The binder covers a surface made mostly of helices and loops, where acidic and basic side chains lie among a few aromatic ones. That surface belongs to a winged helix-turn-helix transcriptional regulator from Eubacteriales, possibly just one domain of it, and the binder is an antibody Fv. Every structure and outcome here is a computed prediction, and none comes from an assay.

Target sequence: MNYIKLNKDINEVSINGKNISLTNQEAALLEALMENPDTTLSRDSLLKDVWGYKSAGVTRTVDVHIQRLRRKIGTDMIETVHRCGYRLNLDPS

Starting design: VH: EVQLQQSGPELVKPGASVKMSCKASGYTFNINPIHWVKQKPGQGLEWIGYIRPVRGSTKYNEKFKGKATLTSDKSSSTAYMELSSLASEDSAVYYCARFNGDDGFDYWGQGTLVTVSA VL: NIMMTQSPSSLAVSAGEKVTMSCKSSQSLLYDDEDENYLAWYQQKPGQSPKLLIYWASNRYSGVPDRFTGSGSGTDFTLTISSVQAEDLAVYYCHQDYKGYTFGGGTKLEIK

In silico complex, binder last:
């Protein structure tokens, strides 16, 4: 089980005691996932909540930022739910 | 068309509070964060904070924590900023602006002038 | 905190002249896997709200005349107006949204 703590005021996340700096968009994306820990968030929902896009489903922005976040916090902590979206998984094992 | 209509000017005494509004139209209000920006007369722009109306999530510039409080009302498509314990350095024009993740601050309100006078 | 420094603080030129102004950040604004620079330029005419001119360092916002050009990357950015018009009288602000939200101090453009 992973311990994760986001300090959105300084855009830092602590993963098992290790501090990692995030961009504004990465921190906002992670915050959205953490506020809904067992809930799959659709690409459309994330575009609207994090980026404020008017039209859903035509950009790869969410996928790009998920990959960026995975590179920083670990590939196992963010689950792709096929055809549905993304979900935070604090216990991937 | 997208519009952000801000409340009118405020003349207030030191130590008081003021709550100003930013009413959005021409788009679905809960989609975009609303940011607030301060501009003292003849000076530059200073970022205060934002609110994401979807969940009411806020973020503040450290300088404005305890000074500014950001809220929103999705049913009226309105964002609010309350400034507390007003002092002369709080006299400024305060803008609201819509943030678009691909562009930046694409639409701005007309500004609310706050004058703190004894 | 990322600091943003603009220069010059003011300048005056004749209509039709080319203008170049500088914006420097204390940290790189480039996210290297997409070549994205988290830098925008805003124009504020006297008595008006700011308007978005340039996003991602070099992309003109809708309706912005092509005489406005943004360039640069990383920590050094430039706004160029190729042939200044009378209506370009304004203060120009750069802004970063890589980490936090920070405006530069502005460059005031006057027309002689």
């Amino acid at each position: 089980m992973n311990y994760i703590k986001l300090n959105k005021d300084i855009n830092e996340v602590s993963i098992n005691g290790k501090n990692i700096s995030l961009t504004n968009q990465e921190a906002a994306l992670l915050e959205a996932l953490m506020e809904n820990p067992d809930t799959t968030l659709s690409r459309d929902s994330l575009l609207k909540d994090v980026w404020g896009y008017k039209s859903a489903g035509v950009t790869r922005t969410v996928d790009v930022h998920i990959q960026r976040l995975r590179r920083k916090i670990g590939t196992d902590m963010i689950e792709t739910v096929h055809r549905c979206g993304y979900r935070l998984n604090l216990d991937p094992s | 068309e997208v519009q952000l209509q801000q409340s009118g000017p405020e003349l207030v005494k030191p130590g008081a509070s003021v709550k100003m509004s930013c009413k959005a139209s021409g788009y679905t209000f809960n989609i975009n964060p609303i940011h607030w920006v301060k501009q003292k007369p003849g000076q530059g722009l200073e970022w205060i904070g934002y609110i994401r109306p979807v969940r009411g999530s806020t973020k503040y510039n450290e300088k404005f924590k305890g000074k500014a409080t950001l809220t929103s009302d999705k049913s009226s498509s309105t964002a609010y900023m309350e400034l507390s314990s007003l002092a002369s350095e709080d006299s400024a024009v305060y803008y609201c602006a819509r943030f678009n993740g691909d562009d930046g601050f694409d639409y701005w309100g007309q500004g609310t002038l706050v004058t703190v006078s004894a | 905190n990322i600091m943003m420094t603009q220069s010059p603080s003011s300048l005056a030129v004749s209509a039709g002249e080319k203008v170049t102004m500088s914006c420097k950040s204390s940290q790189s604004l480039l996210y290297d896997d997409e070549d994205e620079n988290y830098l925008a330029w805003y124009q504020q005419k006297p008595g008006q709200s700011p308007k978005l001119l340039i996003y991602w360092a070099s992309n003109r916002y809708s309706g912005v005349p092509d005489r406005f050009t943004g360039s640069g990357s990383g920590t050094d950015f430039t706004l160029t107006i190729s042939s200044v018009q009378a209506e370009d009288l304004a203060v120009y602000y750069c802004h970063q949204d890589y980490k936090g939200y920070t405006f530069g101090g502005g460059t005031k453009l006057e027309i002689k």

Numbering runs sequentially along each chain, without an antibody scheme. Residues marked heavy or light are the binder's, and the partners they touch are the target's. Each mutant is built on, and compared with, the best design so far, called the working design.

The first mutant changes light Tyr31 to Phe, light Gly100 to Leu and light Tyr101 to His. Light Tyr31 rests against Thr23, Glu26 and Arg68 and hydrogen-bonds to Glu26, while the other two contact Asn24. In silico, these replacements should lower affinity. Lacking a hydroxyl, the Phe loses Glu26 and moves toward Val64 and His65, and the His only grazes Asn24. Either loss could matter.

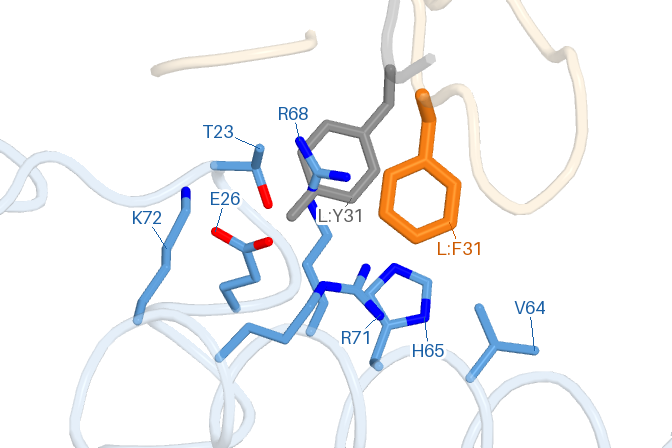
Light Tyr31 to Phe near Thr23, Glu26, Val64, His65 and Arg68, with the old side chain gray, the new one orange and target residues blue. Here and below, any dashes link polar atoms that lie close in one sampled model; the text follows the consensus of the predictions, so the two can differ.

Light Tyr31 to Phe is next paired with heavy Arg55 to Gly, where the Arg forms salt bridges with Glu35 and Asp49. Predicted affinity is sharply reduced. The model cannot place the binder with confidence, perhaps because two separate sets of polar contacts disappear at once.

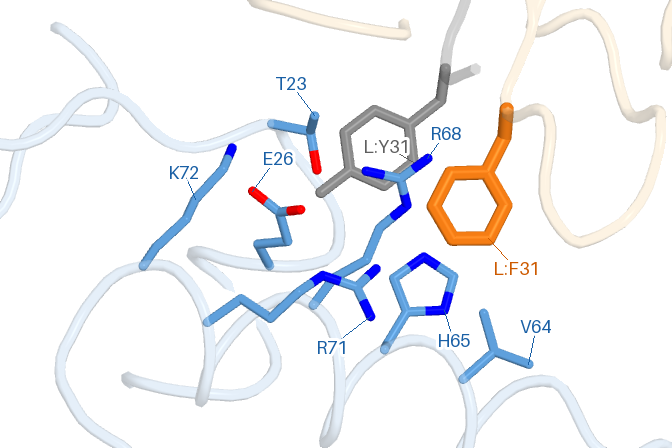
Light Tyr31 to Phe, with the target's Thr23, Glu26 and Arg68.

Another mutant takes heavy Ser57 to Gln and heavy Thr58 to Leu. The Ser brushes Lys8, Glu31 and Glu35, and the Thr backbone hydrogen-bonds to Lys8. The computed effect on binding is about neutral, so the working design stays. The longer Gln hydrogen-bonds to Glu35, but the Lys8 bond and heavy Arg52's salt bridge to Glu31 vanish, which may cancel the gain.

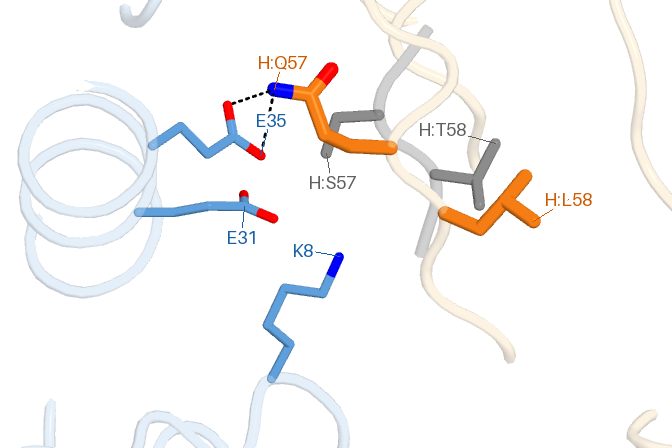
Heavy Ser57 to Gln and heavy Thr58 to Leu beside Lys8, Glu31 and Glu35.

Now come light Tyr31 to Arg, at the Glu26 contact, and light Lys99 to Arg, where the Lys touches Ile10, Asn11 and Ser21. With these replacements, the modelled complex weakens. Light Arg99 trades Ser21 for Leu22. The likelier problem is light Arg31, which puts positive charge beside Arg68, while light Glu36 and Tyr38 both let go of that residue.

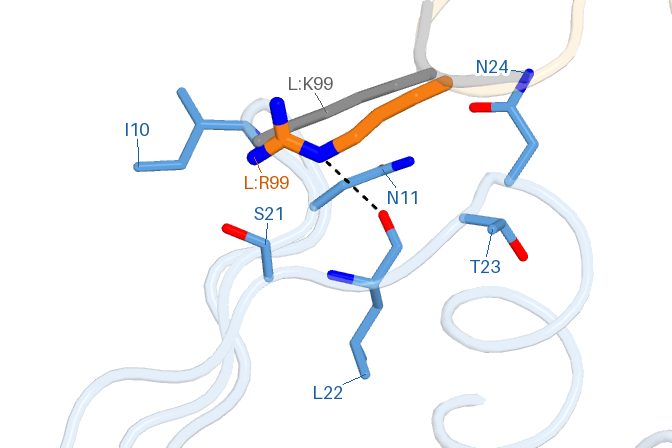
Light Lys99 to Arg among Ile10, Asn11, Ser21 and Leu22.

The next mutant changes heavy Asp102 to Trp and light Gly100 to His. The Asp lies against Tyr53 and hydrogen-bonds to it, and the Gly backbone bonds to Asn24. In silico, the pair should raise affinity, and it joins the working design. The Trp settles against Leu47, Trp51, Tyr53, Val58 and Thr61, a largely nonpolar patch that plausibly suits a big ring better than a charge. The His keeps the backbone bond and adds packing on Ile10 and Asn11.

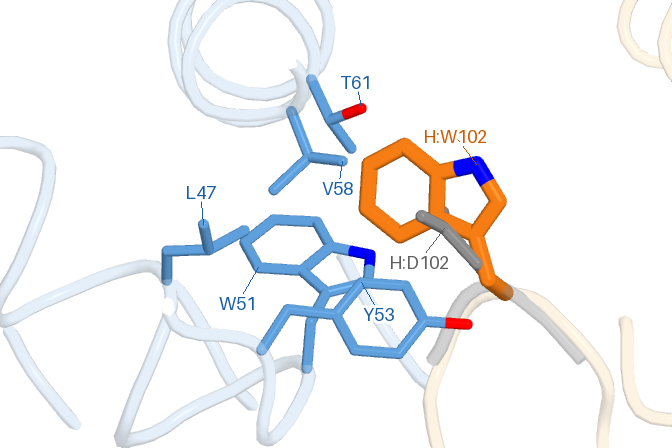
Heavy Asp102 to Trp among Leu47, Trp51, Tyr53, Val58 and Thr61.

Heavy Trp102 to Asp and light His100 to Gly then reverse those changes, alongside light Tyr101 to Phe at Asn24. Predicted affinity is reduced. The Phe still touches Asn24 and the Asp pairs with Lys54, but one salt bridge seems a poor exchange for the packing of two rings.

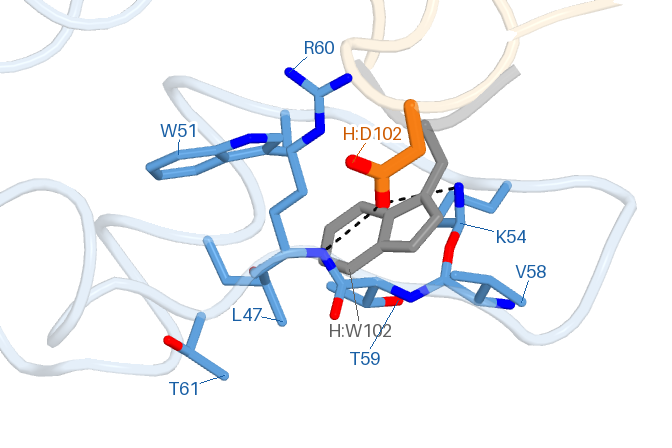
Heavy Trp102 to Asp near Leu47, Trp51, Lys54 and Val58.

Heavy Trp102 to Asp is also combined with light Glu36 to Asp and light Tyr38 to Phe. The Trp covers the nonpolar patch, the Glu pairs with Arg68, and the Tyr hydrogen-bonds to Gln25, His65 and Arg68. The computed effect on binding is strongly unfavorable. All three new residues make only glancing contact. Light His100 is still present, so it evidently cannot offset these losses.

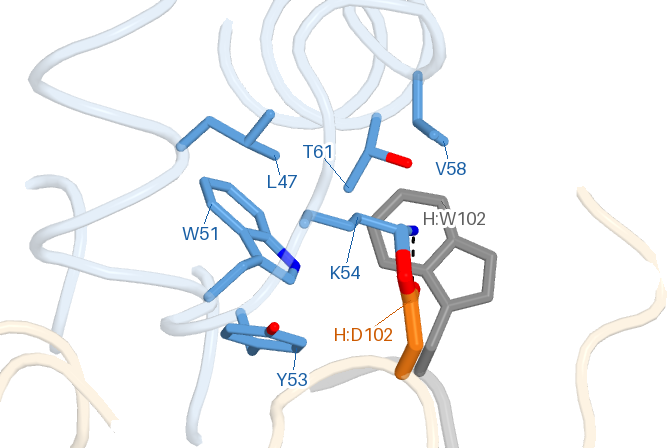
Heavy Trp102 to Asp, with the target's Trp51, Tyr53 and Lys54.

The following mutant takes heavy Arg55 to Tyr and light Asn59 to Thr. The Arg bridges to Glu35 and Asp49, while the Asn has no lasting target contact. Owing to this pair, the modelled complex strengthens, and both replacements are kept. The Tyr lies along Glu31, Ala32 and Glu35, and nearby heavy Ser57, Lys59 and Tyr60 gain hydrogen bonds. The Thr stays clear of the target, so the ring's fit against the helix is the likelier cause.

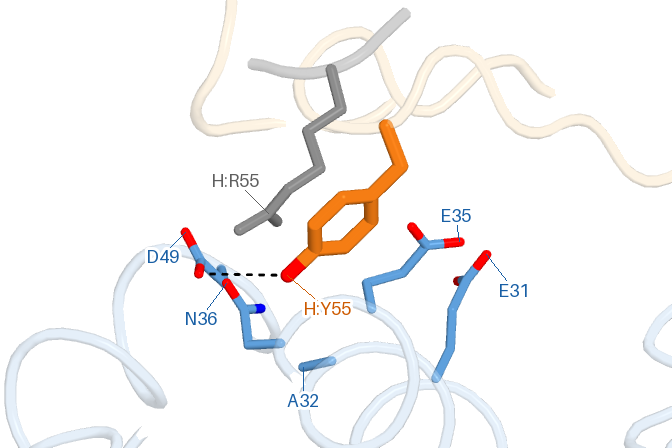
Heavy Arg55 to Tyr beside Glu31, Ala32, Glu35 and Asp49.

At that helix, heavy Tyr55 to Phe is tried with heavy Ser57 to Glu, where the Ser now hydrogen-bonds to Glu31. In silico, this should lower affinity greatly. The Phe makes no stable contact. The new Glu reaches Lys8 but sits close to Glu31, which loses its salt bridge with heavy Arg52. Charge repulsion and the missing hydroxyl may both contribute.

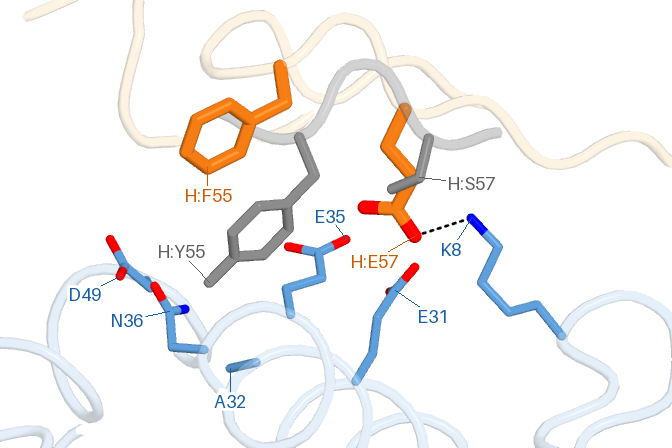
Heavy Tyr55 to Phe and heavy Ser57 to Glu near Lys8, Glu31, Ala32 and Glu35.

Next are heavy Tyr50 to Phe and light Tyr101 to Glu. The heavy Tyr skims Lys8, and the light one leans on Asn24. Predicted affinity drops. The Glu hydrogen-bonds to Asn24, but the Phe drifts off the target and heavy Lys59 loses its bonds to the backbone of Lys8 and Asp9. Disturbing that loop may outweigh the new bond.

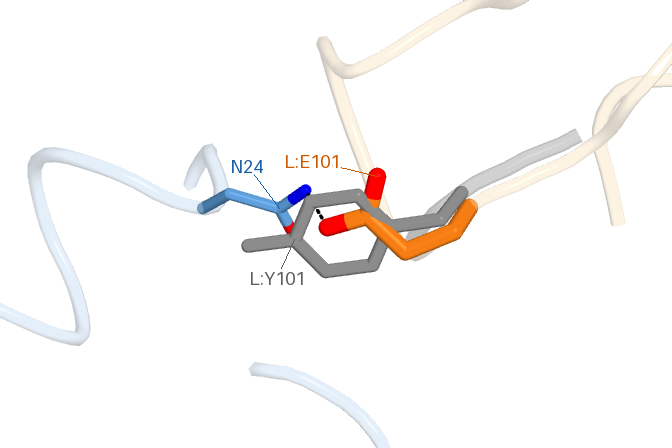
Light Tyr101 to Glu beside Asn24.

One mutant combines heavy Ile31 to Tyr, heavy Val54 to Tyr and light Tyr31 to Trp. The old residues touch, respectively, Lys48 and Gly52; Asp49, faintly; and Thr23, Glu26 and Arg68. The computed effect on binding is unfavorable. All three rings find partners, and the Trp keeps a bond to Glu26, though it leaves Thr23. Meanwhile heavy Tyr55 comes off its helix, suggesting that the added bulk displaces a useful contact.

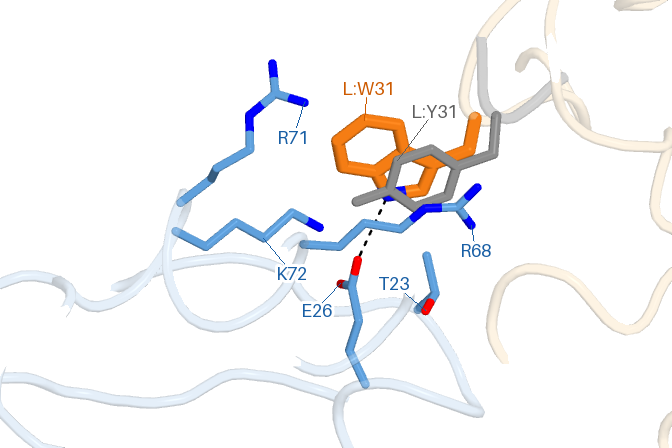
Light Tyr31 to Trp among Thr23, Glu26, Arg68 and Arg71.

Then come heavy Thr28 to Asp, heavy Asn32 to Pro and light Tyr38 to Phe. The Thr has no regular partner, the Asn grazes Gly52, and the Tyr hydrogen-bonds to Arg68. With these replacements the modelled complex strengthens, and this becomes the working design. The Asp backbone bonds to Tyr53, while the Pro and heavy Tyr27 press against that residue, possibly because proline stiffens the loop. The Phe rests on Gln25. It also appeared in an earlier, poorer mutant, so its own contribution is unclear.

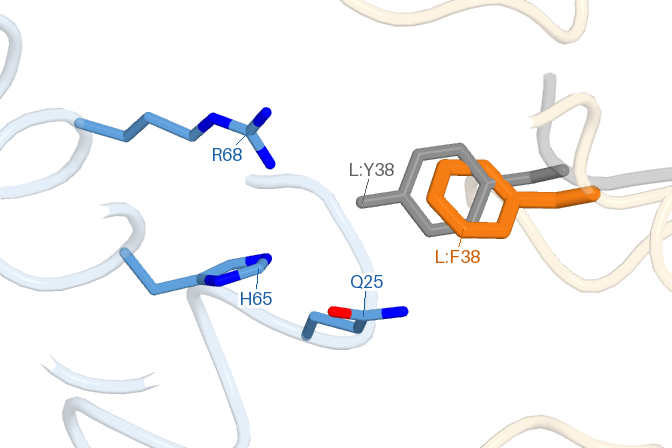
Light Tyr38 to Phe near Gln25, His65 and Arg68.

A further mutant changes heavy Ile31 to Met, heavy Lys59 to Asn and light Asp97 to Asn. The Ile touches Lys48, Gly52 and Tyr53, the Lys hydrogen-bonds to Lys8, Asp9 and Asn11, and the Asp backbone bonds to Asn24. In silico, affinity should fall steeply. The Asn24 bond survives, but the Met keeps only Lys48 and the shorter heavy Asn59 keeps only Lys8. The heavy chain probably loosens at both sites.

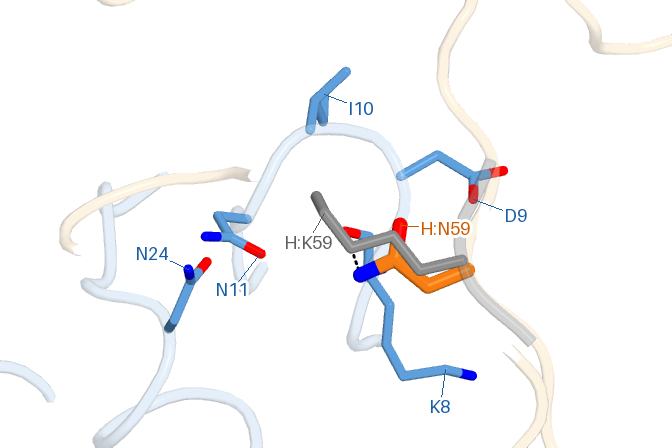
Heavy Lys59 to Asn beside Lys8, Asp9 and Asn11.

Heavy Tyr55 to Gly is next joined by heavy Asn100 to Asp. The Tyr covers Glu31, Ala32 and Glu35, and the Asn touches Tyr53 and bonds to its backbone. Predicted affinity is much reduced. The Gly offers the helix nothing, and the Asp turns from Tyr53 to Lys54. Again, a salt bridge to Lys54 appears not to repay lost packing.

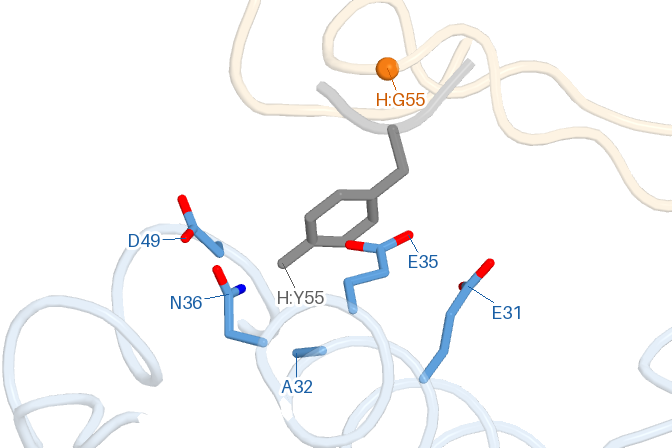
Heavy Tyr55 to Gly near Glu31, Ala32 and Glu35.

Another pairing is heavy Pro32 to Tyr with light Tyr31 to Phe. The Pro sits against Tyr53, and the light Tyr touches Thr23, Glu26 and Arg68. The computed effect on binding is highly unfavorable. The binder shifts position. The new Tyr bonds to the Tyr53 backbone, but heavy Tyr27, Asp28 and Asn100 lose contacts there, and the Phe again slides toward Val64 and His65. Either replacement could drive the shift.

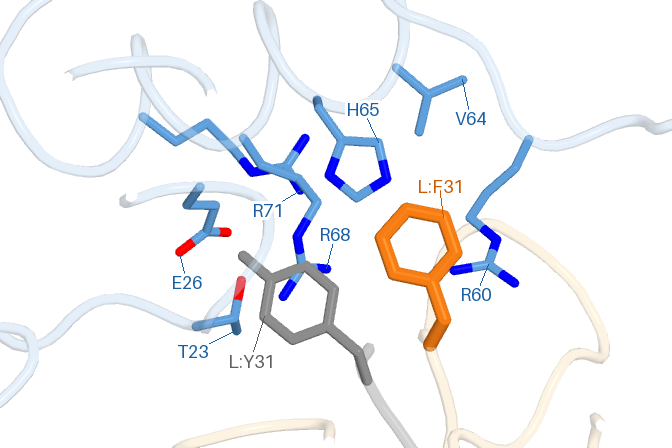
Light Tyr31 to Phe among Thr23, Glu26, Val64, His65 and Arg68.

Heavy Gly101 to Asp comes with light His100 to Gly. The heavy Gly makes a backbone-to-backbone hydrogen bond with Trp51, and the His contacts Ile10, Asn11 and Asn24. With this pair, the modelled complex weakens severely. The Asp touches Lys54 and loses the Trp51 bond, perhaps because that close approach leaves no room for a side chain. The light Gly retains only the Asn24 bond.

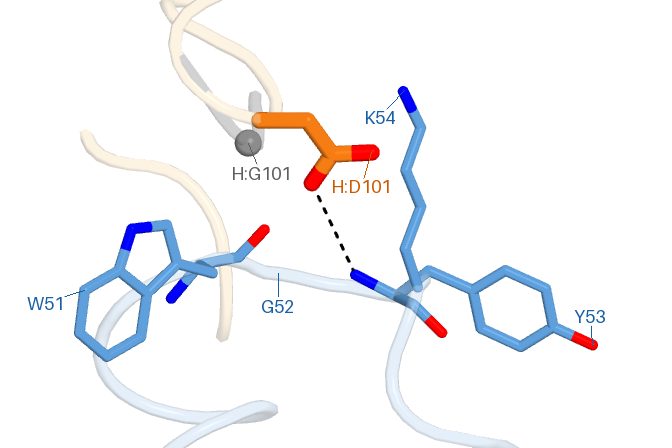
Heavy Gly101 to Asp beside Trp51, Gly52, Tyr53 and Lys54.

The best design overall therefore carries heavy Asp28, Pro32, Tyr55 and Trp102 with light Phe38, Thr59 and His100. It is predicted to bind far better than the start, with a confidently modelled interface.

Final design: VH: EVQLQQSGPELVKPGASVKMSCKASGYDFNIPPIHWVKQKPGQGLEWIGYIRPVYGSTKYNEKFKGKATLTSDKSSSTAYMELSSLASEDSAVYYCARFNGWDGFDYWGQGTLVTVSA VL: NIMMTQSPSSLAVSAGEKVTMSCKSSQSLLYDDEDENFLAWYQQKPGQSPKLLIYWASTRYSGVPDRFTGSGSGTDFTLTISSVQAEDLAVYYCHQDYKHYTFGGGTKLEIK

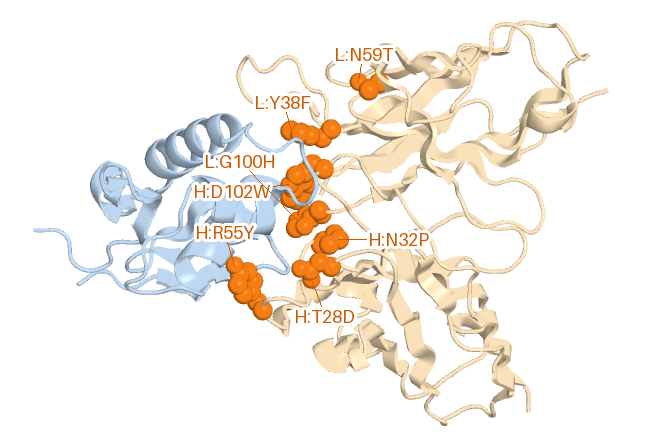
The final complex, with the target pale blue, the binder pale orange and side chains that differ from the start as orange spheres.

Since replacements came in groups, single-position preferences remain inferences. Around the target's Trp51 and Tyr53, the predictions favor close packing: Ile at heavy 31, Pro at heavy 32, Asn at heavy 100, Gly at heavy 101 and a large aromatic at heavy 102. In the final model, that Trp lies against Asn24, Gln25 and Trp51. Along the Glu31 helix, they favor Tyr at heavy 55, with a small polar residue at heavy 57 and Arg at heavy 52 to meet the acid.

From Lys8 to Asn11, the predictions favor Tyr at heavy 50, a long Lys at heavy 59 and His at light 100, while the backbone of the same light loop holds Asn24. Light 31 appears to want Tyr, the only residue tried there that both rests on Thr23 and bonds to Glu26. The models argue against positive charge beside Arg68, negative charge beside Glu31, bulk that dislodges heavy Tyr55, and trading packed contacts for a salt bridge to Lys54.